Client: A glutamate juts from a helix of my target, an HPt domain-containing protein from unclassified Bacteroidota, and meets two loops of my nanobody.

Target: MSTQEPKPYNLKKLSGFLGDDPQQVVEMIGLFLETIPPELVLLKENAARGCFDEVATIAHRIKPSLDVFDLQQAMKVIRTLELFSKDGATQREVPALVEELTVTLQYALKIMADELRH

Starting nanobody: EVQLQASGGGLVQAGGSLRLSCAASGRTLSINATAWFRQAPGKEREFVTAITWRAGRTSYTDSVKGRFTISRDNAKNTVYLEMNSLKPEDTAVYYCATILYNENGNYPNEDEYDYWGQGTQVTVSS

This is the structural model for those sequences.
Amino acid sequence: MSTQEPKPYNLKKLSGFLGDDPQQVVEMIGLFLETIPPELVLLKENAARGCFDEVATIAHRIKPSLDVFDLQQAMKVIRTLELFSKDGATQREVPALVEELTVTLQYALKIMADELRH
Amino acid sequence: EVQLQASGGGLVQAGGSLRLSCAASGRTLSINATAWFRQAPGKEREFVTAITWRAGRTSYTDSVKGRFTISRDNAKNTVYLEMNSLKPEDTAVYYCATILYNENGNYPNEDEYDYWGQGTQVTVSS
């Protein structure tokens, strides 16, 4: 019985969509690793420039990928980020939420990358 | 875990063409991107071009845009660099490198790359 700390993501939903094909799961992990870091860079840049409509657009665009990997903590943060980016009363919180999302996703991405190596 | 073999270098006249290959072996499913770097005698190694493995997105340093084309053949685990309109300043050892995870989204930064090939010499005469 493993007592390992739980992963920040879960592959069951993705595997089900892919007919439990391990090779296709690997391809989707690889694509996720290629595409998410540049999106986080764009989020940081737009938040720093005060382009909150673009922050909301980027958040909305990447949210389905986070859902497919069952990234529950990142989903919680990105939903708040999208909501706060659309409301002038909460926009000052946006840079801190982008940083929180970045830290959360970078942790998950590192673990995914390590698993592809093994 | 990933081994890279660069080949295709040689001696060519200015205005000529060469095609470099970078064949990957080992745990190639983990590759995120492959890049070419070059090092001329007495100079620091510099970024030339990169291609992402699955999405196929490319980037080029300004001095090679329009002259060099990077491409990939994932079935052969090989990346190619087509070099056209070669100039004497393109003379260098060309290295291919792979990155497994690009945390910062920064393909030109050589410090991000995990595995490096031996290099292949390109010499362009006047």

Consultant: That is the target's Glu34, numbering each chain sequentially rather than by an antibody scheme. All structures and binding effects here are computed and may be mistaken.

Client: Nanobody Arg27 in CDR1 hydrogen-bonds to the backbone of target Arg117 and His118, and Leu100 in CDR3 rests on Arg117. R27K/L100Y: keep, cut or indifferent?

Consultant: Keep; predicted binding improves, making this the working design. Lys27 only grazes Arg117, while Tyr100 covers both Ala113 and Arg117. The broader ring may explain the gain, though neither substitution is isolated.

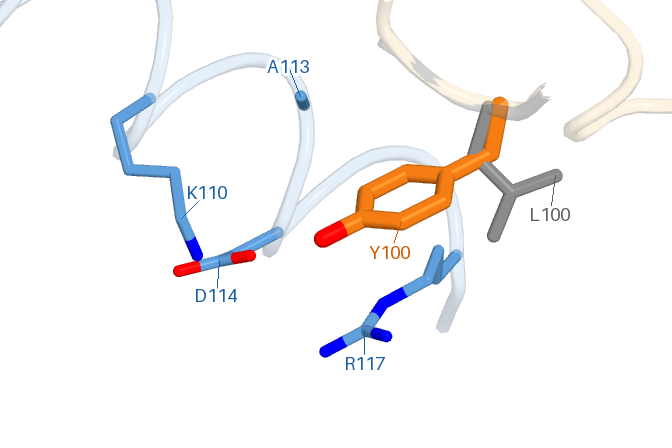
L100Y near target Lys110, Ala113, Asp114 and Arg117, with the old side chain gray, the new orange and the target blue. Only one of the repeated predictions is pictured each time, with dashes for its possible hydrogen bonds; the description keeps to bonds found in a majority of the models.

Client: What is the expected effect of Y100I/N104S? Besides that ring's contacts, CDR3 Asn104 brushes target Val41.

Consultant: Much weaker binding is expected. Ser104 still brushes Val41, but Ile100 misses Ala113, the likelier cause.

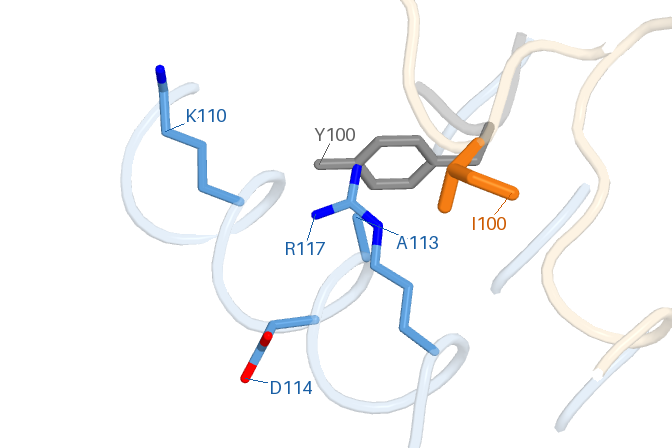
Y100I near target Ala113 and Arg117.

Client: Would L29P/A55L/N104S bind any differently? CDR1 Leu29 skims target Glu27 and Leu116, CDR2 Ala55 bonds to Glu34 through its backbone, and Asn104 is as before.

Consultant: Yes, more strongly by prediction; all three enter the working design. Pro29 and Ser104 remain peripheral. Leu55 keeps the backbone bond and lies against target Leu31 and Glu34, plausibly burying more nonpolar surface.

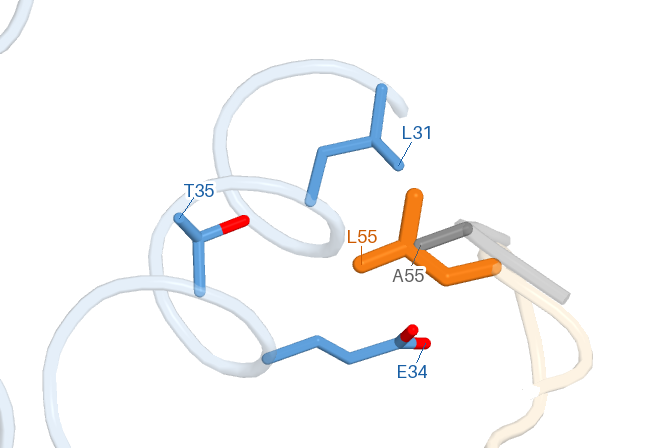
A55L near target Leu31 and Glu34.

Client: CDR1 Asn32 hydrogen-bonds to the backbone of target Leu33, and CDR3 Glu103 leans on Gln106. What does N32L/E103L do?

Consultant: It sharply weakens modelled binding. Leu32 meets Leu33 and Glu34, and Leu103 still meets Gln106, but nanobody Trp53 and Arg54 lose contacts with Glu34, and Tyr100 loses a hydrogen bond to target Lys110. Either substitution could be responsible.

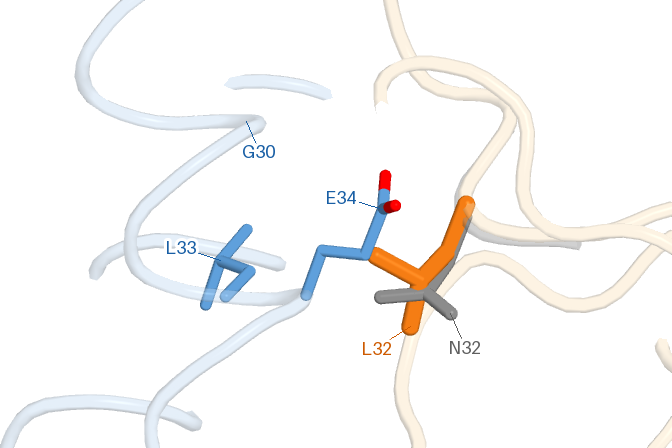
N32L near target Leu33 and Glu34.

Client: Is binding enhanced by P29L/L55Y? Pro29 grazes target Val26 and Leu116; Leu55 covers Leu31 and Glu34.

Consultant: No, it is predicted to fall greatly. Leu29 makes only glancing contact. Tyr55 keeps Leu31 and the backbone bond but stops packing against Glu34, so a ring may fit poorly here. Losing proline's rigidity could also matter.

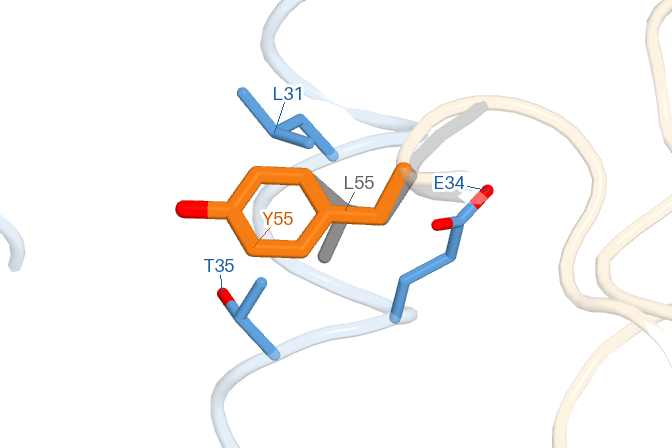
L55Y near target Leu31 and Glu34.

Client: In CDR3, Tyr101 lies on target Leu33, Leu109, Lys110 and Ala113, Gly105 skims Pro37, Pro38 and Val41, and Tyr115 grazes Arg117. Does Y101F/G105E/Y115K improve on the working design?

Consultant: No, computed binding declines steeply. Phe101 trades Lys110 for Pro37, Glu105 presses on both prolines, and Lys115 finds no steady partner. Neighbouring Tyr100 loses its hold on Lys110 and Ala113, suggesting the loop shifts.

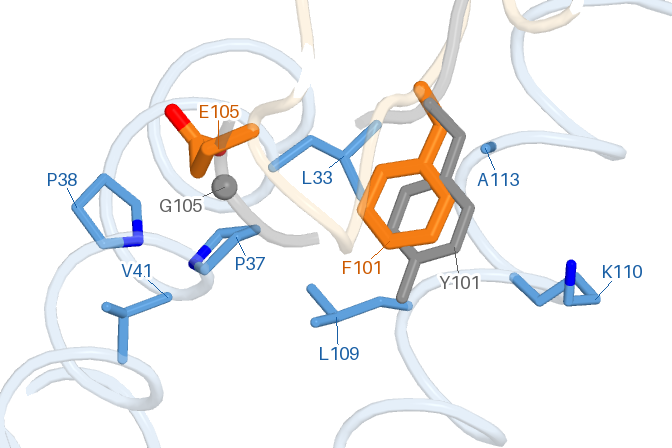
Y101F/G105E near target Leu33, Pro37, Pro38 and Lys110.

Client: Your call on Y100L/S104Y/Y107R? Tyr100 now hydrogen-bonds to target Lys110, Asp114 and Arg117 and covers Ala113. Ser104 brushes Val41, and CDR3 Tyr107 brushes Glu34.

Consultant: Cut; predicted binding is far worse. Leu100 retains only Arg117, Tyr104 makes fleeting contacts, and Arg107 has no stable one. Losing Tyr100's polar network probably contributes, and CDR2 also sheds contacts with Glu34.

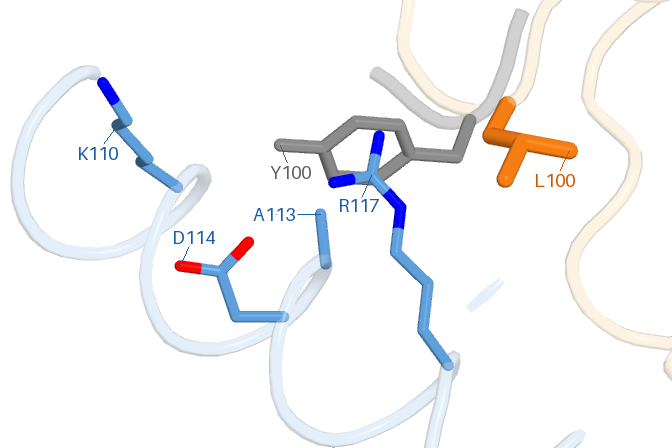
Y100L near target Lys110, Asp114 and Arg117.

Client: What should I expect from S30D/L55W/Y101K? CDR1 Ser30 touches target Arg117, Leu55 covers Leu31 and Glu34, and Tyr101 occupies the Leu33–Leu109 patch.

Consultant: Greatly diminished predicted binding, with no reliable placement to read contacts from. Putting a charge on that greasy patch is one possible cause, tryptophan's bulk another.

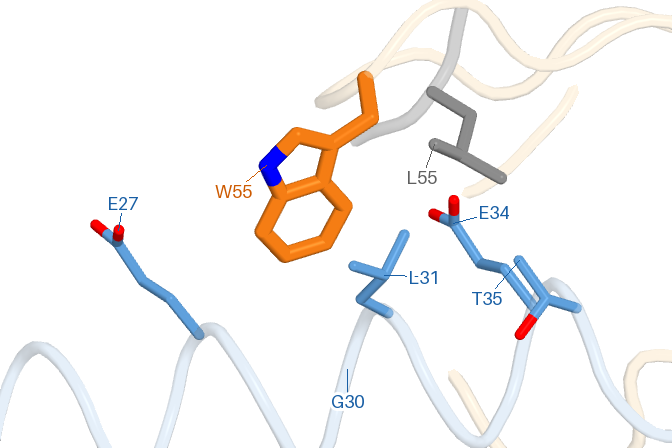
L55W near target Leu31 and Glu34.

Client: Would Y101H/G105L make a difference? They replace the ring on that patch and the glycine beside target Pro37.

Consultant: Yes, binding is modelled as far weaker, again without a dependable arrangement. Histidine may be too small and polar, or leucine may crowd the loop.

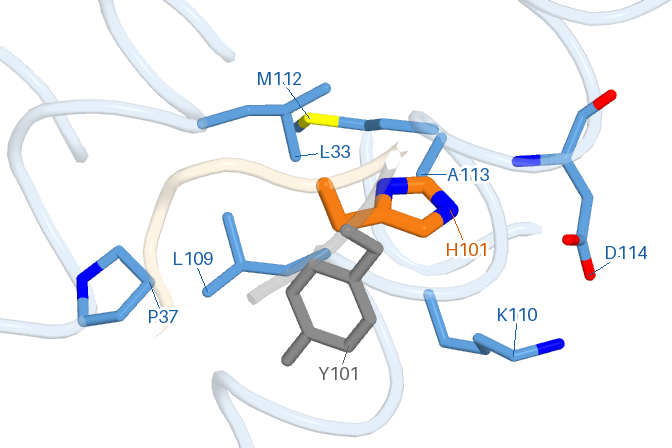
Y101H laid onto the earlier design's pose, near target Leu33, Leu109 and Ala113.

Client: What does L55R/Y100T do? Leu55 sits on target Leu31 and Glu34, and Tyr100 holds its three hydrogen bonds.

Consultant: It weakens predicted binding, though less drastically. Arg55 keeps leucine's contacts and adds target Thr35. Thr100 touches Ala113 and Arg117 but makes none of those bonds, probably because it is too short.

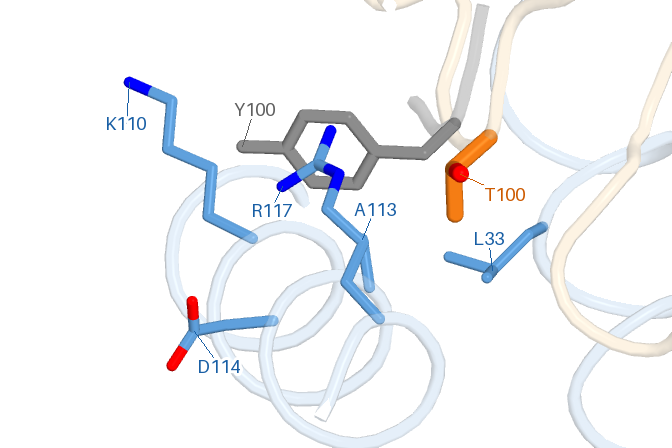
Y100T near target Lys110, Ala113, Asp114 and Arg117.

Client: Does N32L/W53R enhance binding? Asn32 bonds to target Leu33's backbone, and CDR2 Trp53 bonds through its own backbone to Glu34.

Consultant: Yes, predicted binding is enhanced, and this becomes the working design. Leu32 nestles against Leu33 and Glu34, Arg53 keeps the backbone bond, and Tyr101 gains a bond to target Gln106's backbone. Arginine may suit the acidic surroundings, although no new salt bridge appears. Since N32L features in both designs, the earlier loss may trace to E103L, or Leu32 may need Arg53.

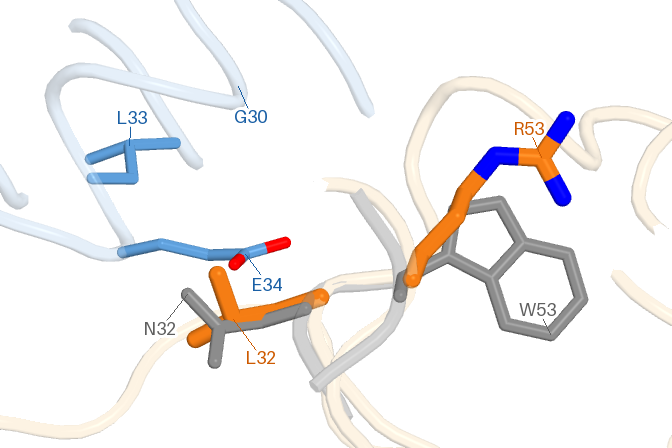
N32L/W53R near target Gly30, Leu33 and Glu34.

Client: How does Y100V/Y101E/N102G compare? The two tyrosines span the target helix from Gln106 to Arg117, and Asn102 grazes Pro37.

Consultant: Computed binding declines heavily. Val100 keeps only Arg117, and Gly102 hardly engages. Glu101 forms a salt bridge with Arg117 but leaves Leu109 and Ala113 and approaches the like-charged target Asp114. One ion pair apparently cannot replace two rings.

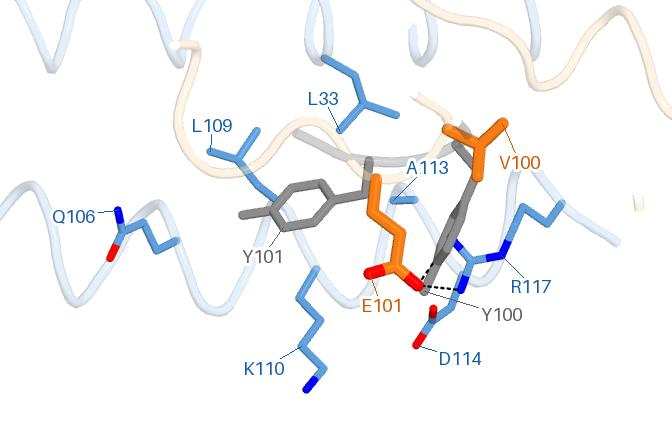
Y100V/Y101E near target Leu109, Ala113, Asp114 and Arg117.

Client: Keep or cut Y100S/D114S? Tyr100 has its usual network, and the nanobody's own Asp114, in CDR3, skims target Arg117.

Consultant: Cut; predicted binding is much poorer. The nanobody settles in a different position, with Ser100 just reaching target Pro64 and Ser114 just reaching Phe17. Tyr100 may help fix where it sits.

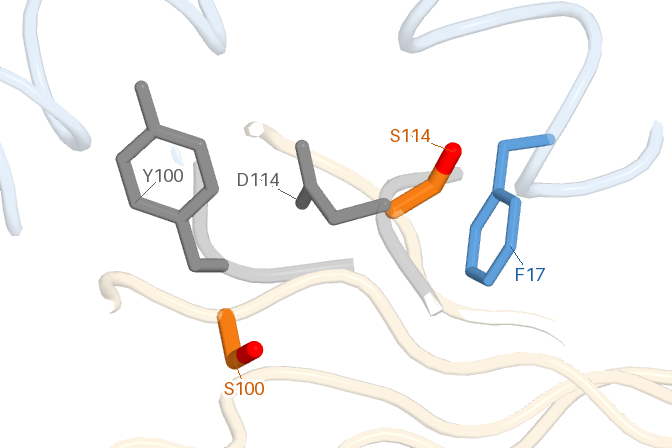
Y100S/D114S with the old binder laid onto the new pose, near target Phe17.

Client: And the expected effect of T52E/R54K/Y101M? In CDR2, Thr52 hydrogen-bonds to Glu34, while Arg54 forms a salt bridge with target Glu27 and lies over Gly30 and Leu31. Tyr101 covers Leu109, Lys110 and Ala113.

Consultant: A large expected loss, with no trustworthy placement. Glu52 could repel Glu34, but three well-connected residues change at once.

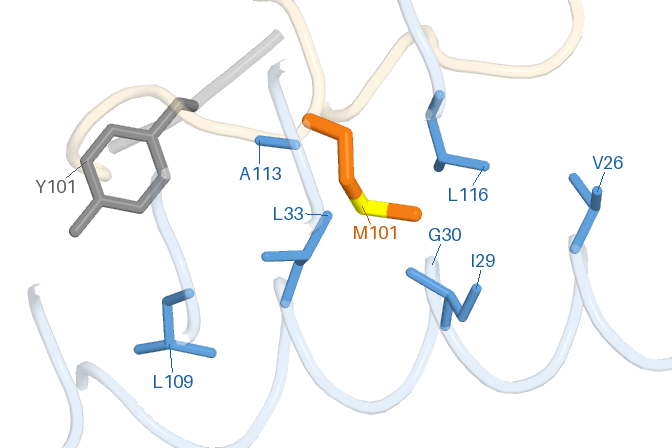
Y101M laid onto the earlier design's pose, near target Leu33, Leu109 and Ala113.

Client: Would P29K/R53S/Y100R bind differently? Pro29 skims target Val26, Glu27 and Leu116, Arg53's backbone bonds to Glu34, and Tyr100 links Lys110, Asp114 and Arg117.

Consultant: Yes, far more weakly in the prediction. Ser53 keeps the backbone bond, and Lys29 and Arg100 form salt bridges with target Glu27 and Asp114 respectively. But Arg100 loses Ala113 and sits near the positive Arg117, which may outweigh both bridges.

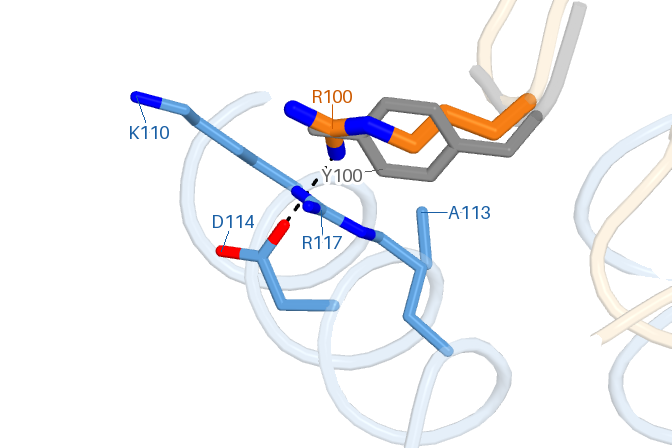
Y100R near target Ala113, Asp114 and Arg117.

Client: What does T52F/R54Y do? Thr52 bonds to Glu34, and Arg54 pairs with target Glu27.

Consultant: It markedly weakens predicted binding. Phe52 rests on Glu34, and Tyr54 on Glu27, Gly30 and Leu31, but the threonine's hydrogen bond and the salt bridge vanish, as does Arg53's backbone bond. These carboxylates seem to need polar partners.

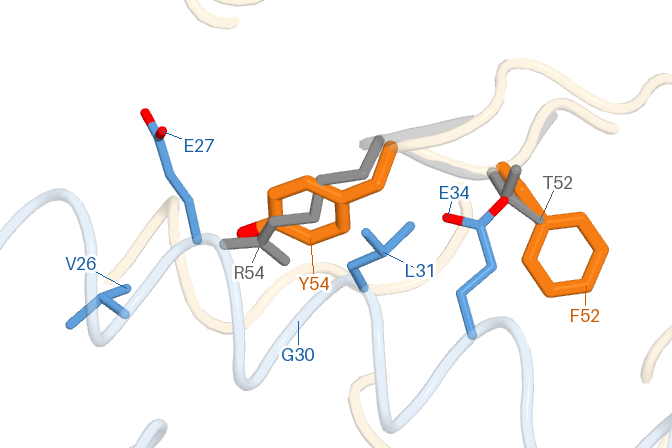
T52F/R54Y near target Glu27, Leu31 and Glu34.

Client: Which design is best overall?

Consultant: The one carrying R27K/L29P/N32L/W53R/A55L/L100Y/N104S, with a confidently modelled interface and far better predicted binding than the start.

Final nanobody: EVQLQASGGGLVQAGGSLRLSCAASGKTPSILATAWFRQAPGKEREFVTAITRRLGRTSYTDSVKGRFTISRDNAKNTVYLEMNSLKPEDTAVYYCATIYYNESGNYPNEDEYDYWGQGTQVTVSS

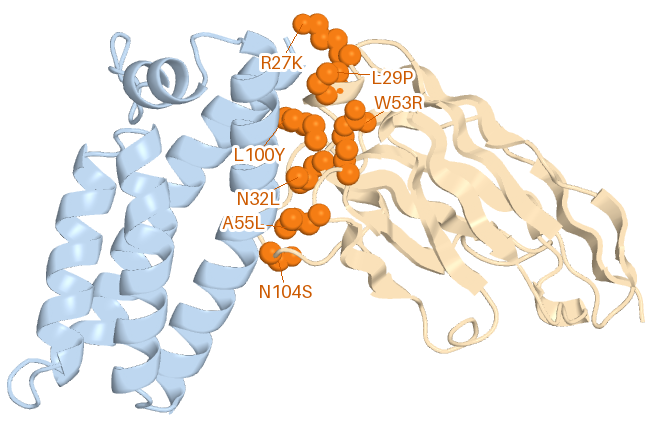
The final complex, target pale blue and binder pale orange, with side chains that differ from the start as orange spheres.

Client: So what does this target want from a binder?

Consultant: On one helix, the predictions favor surrounding target Glu34 with Thr52's hydroxyl and the backbone of nanobody positions 53 to 55. They favor Arg54 opposite target Glu27, and leucines at 32 and 55 against target Leu33 and Leu31.

On the other helix, they favor two tyrosines. Tyr100 covers Ala113 while hydrogen-bonding to the target's charged Lys110, Asp114 and Arg117. Tyr101 covers Leu109 and bonds to Gln106's backbone, with nanobody Glu103 alongside.

They disfavor replacing either tyrosine, putting rings at 52, 54 or 55, placing an acid beside Glu34, and trading packing for salt bridges. Every substitution came with others, so these preferences are inferences.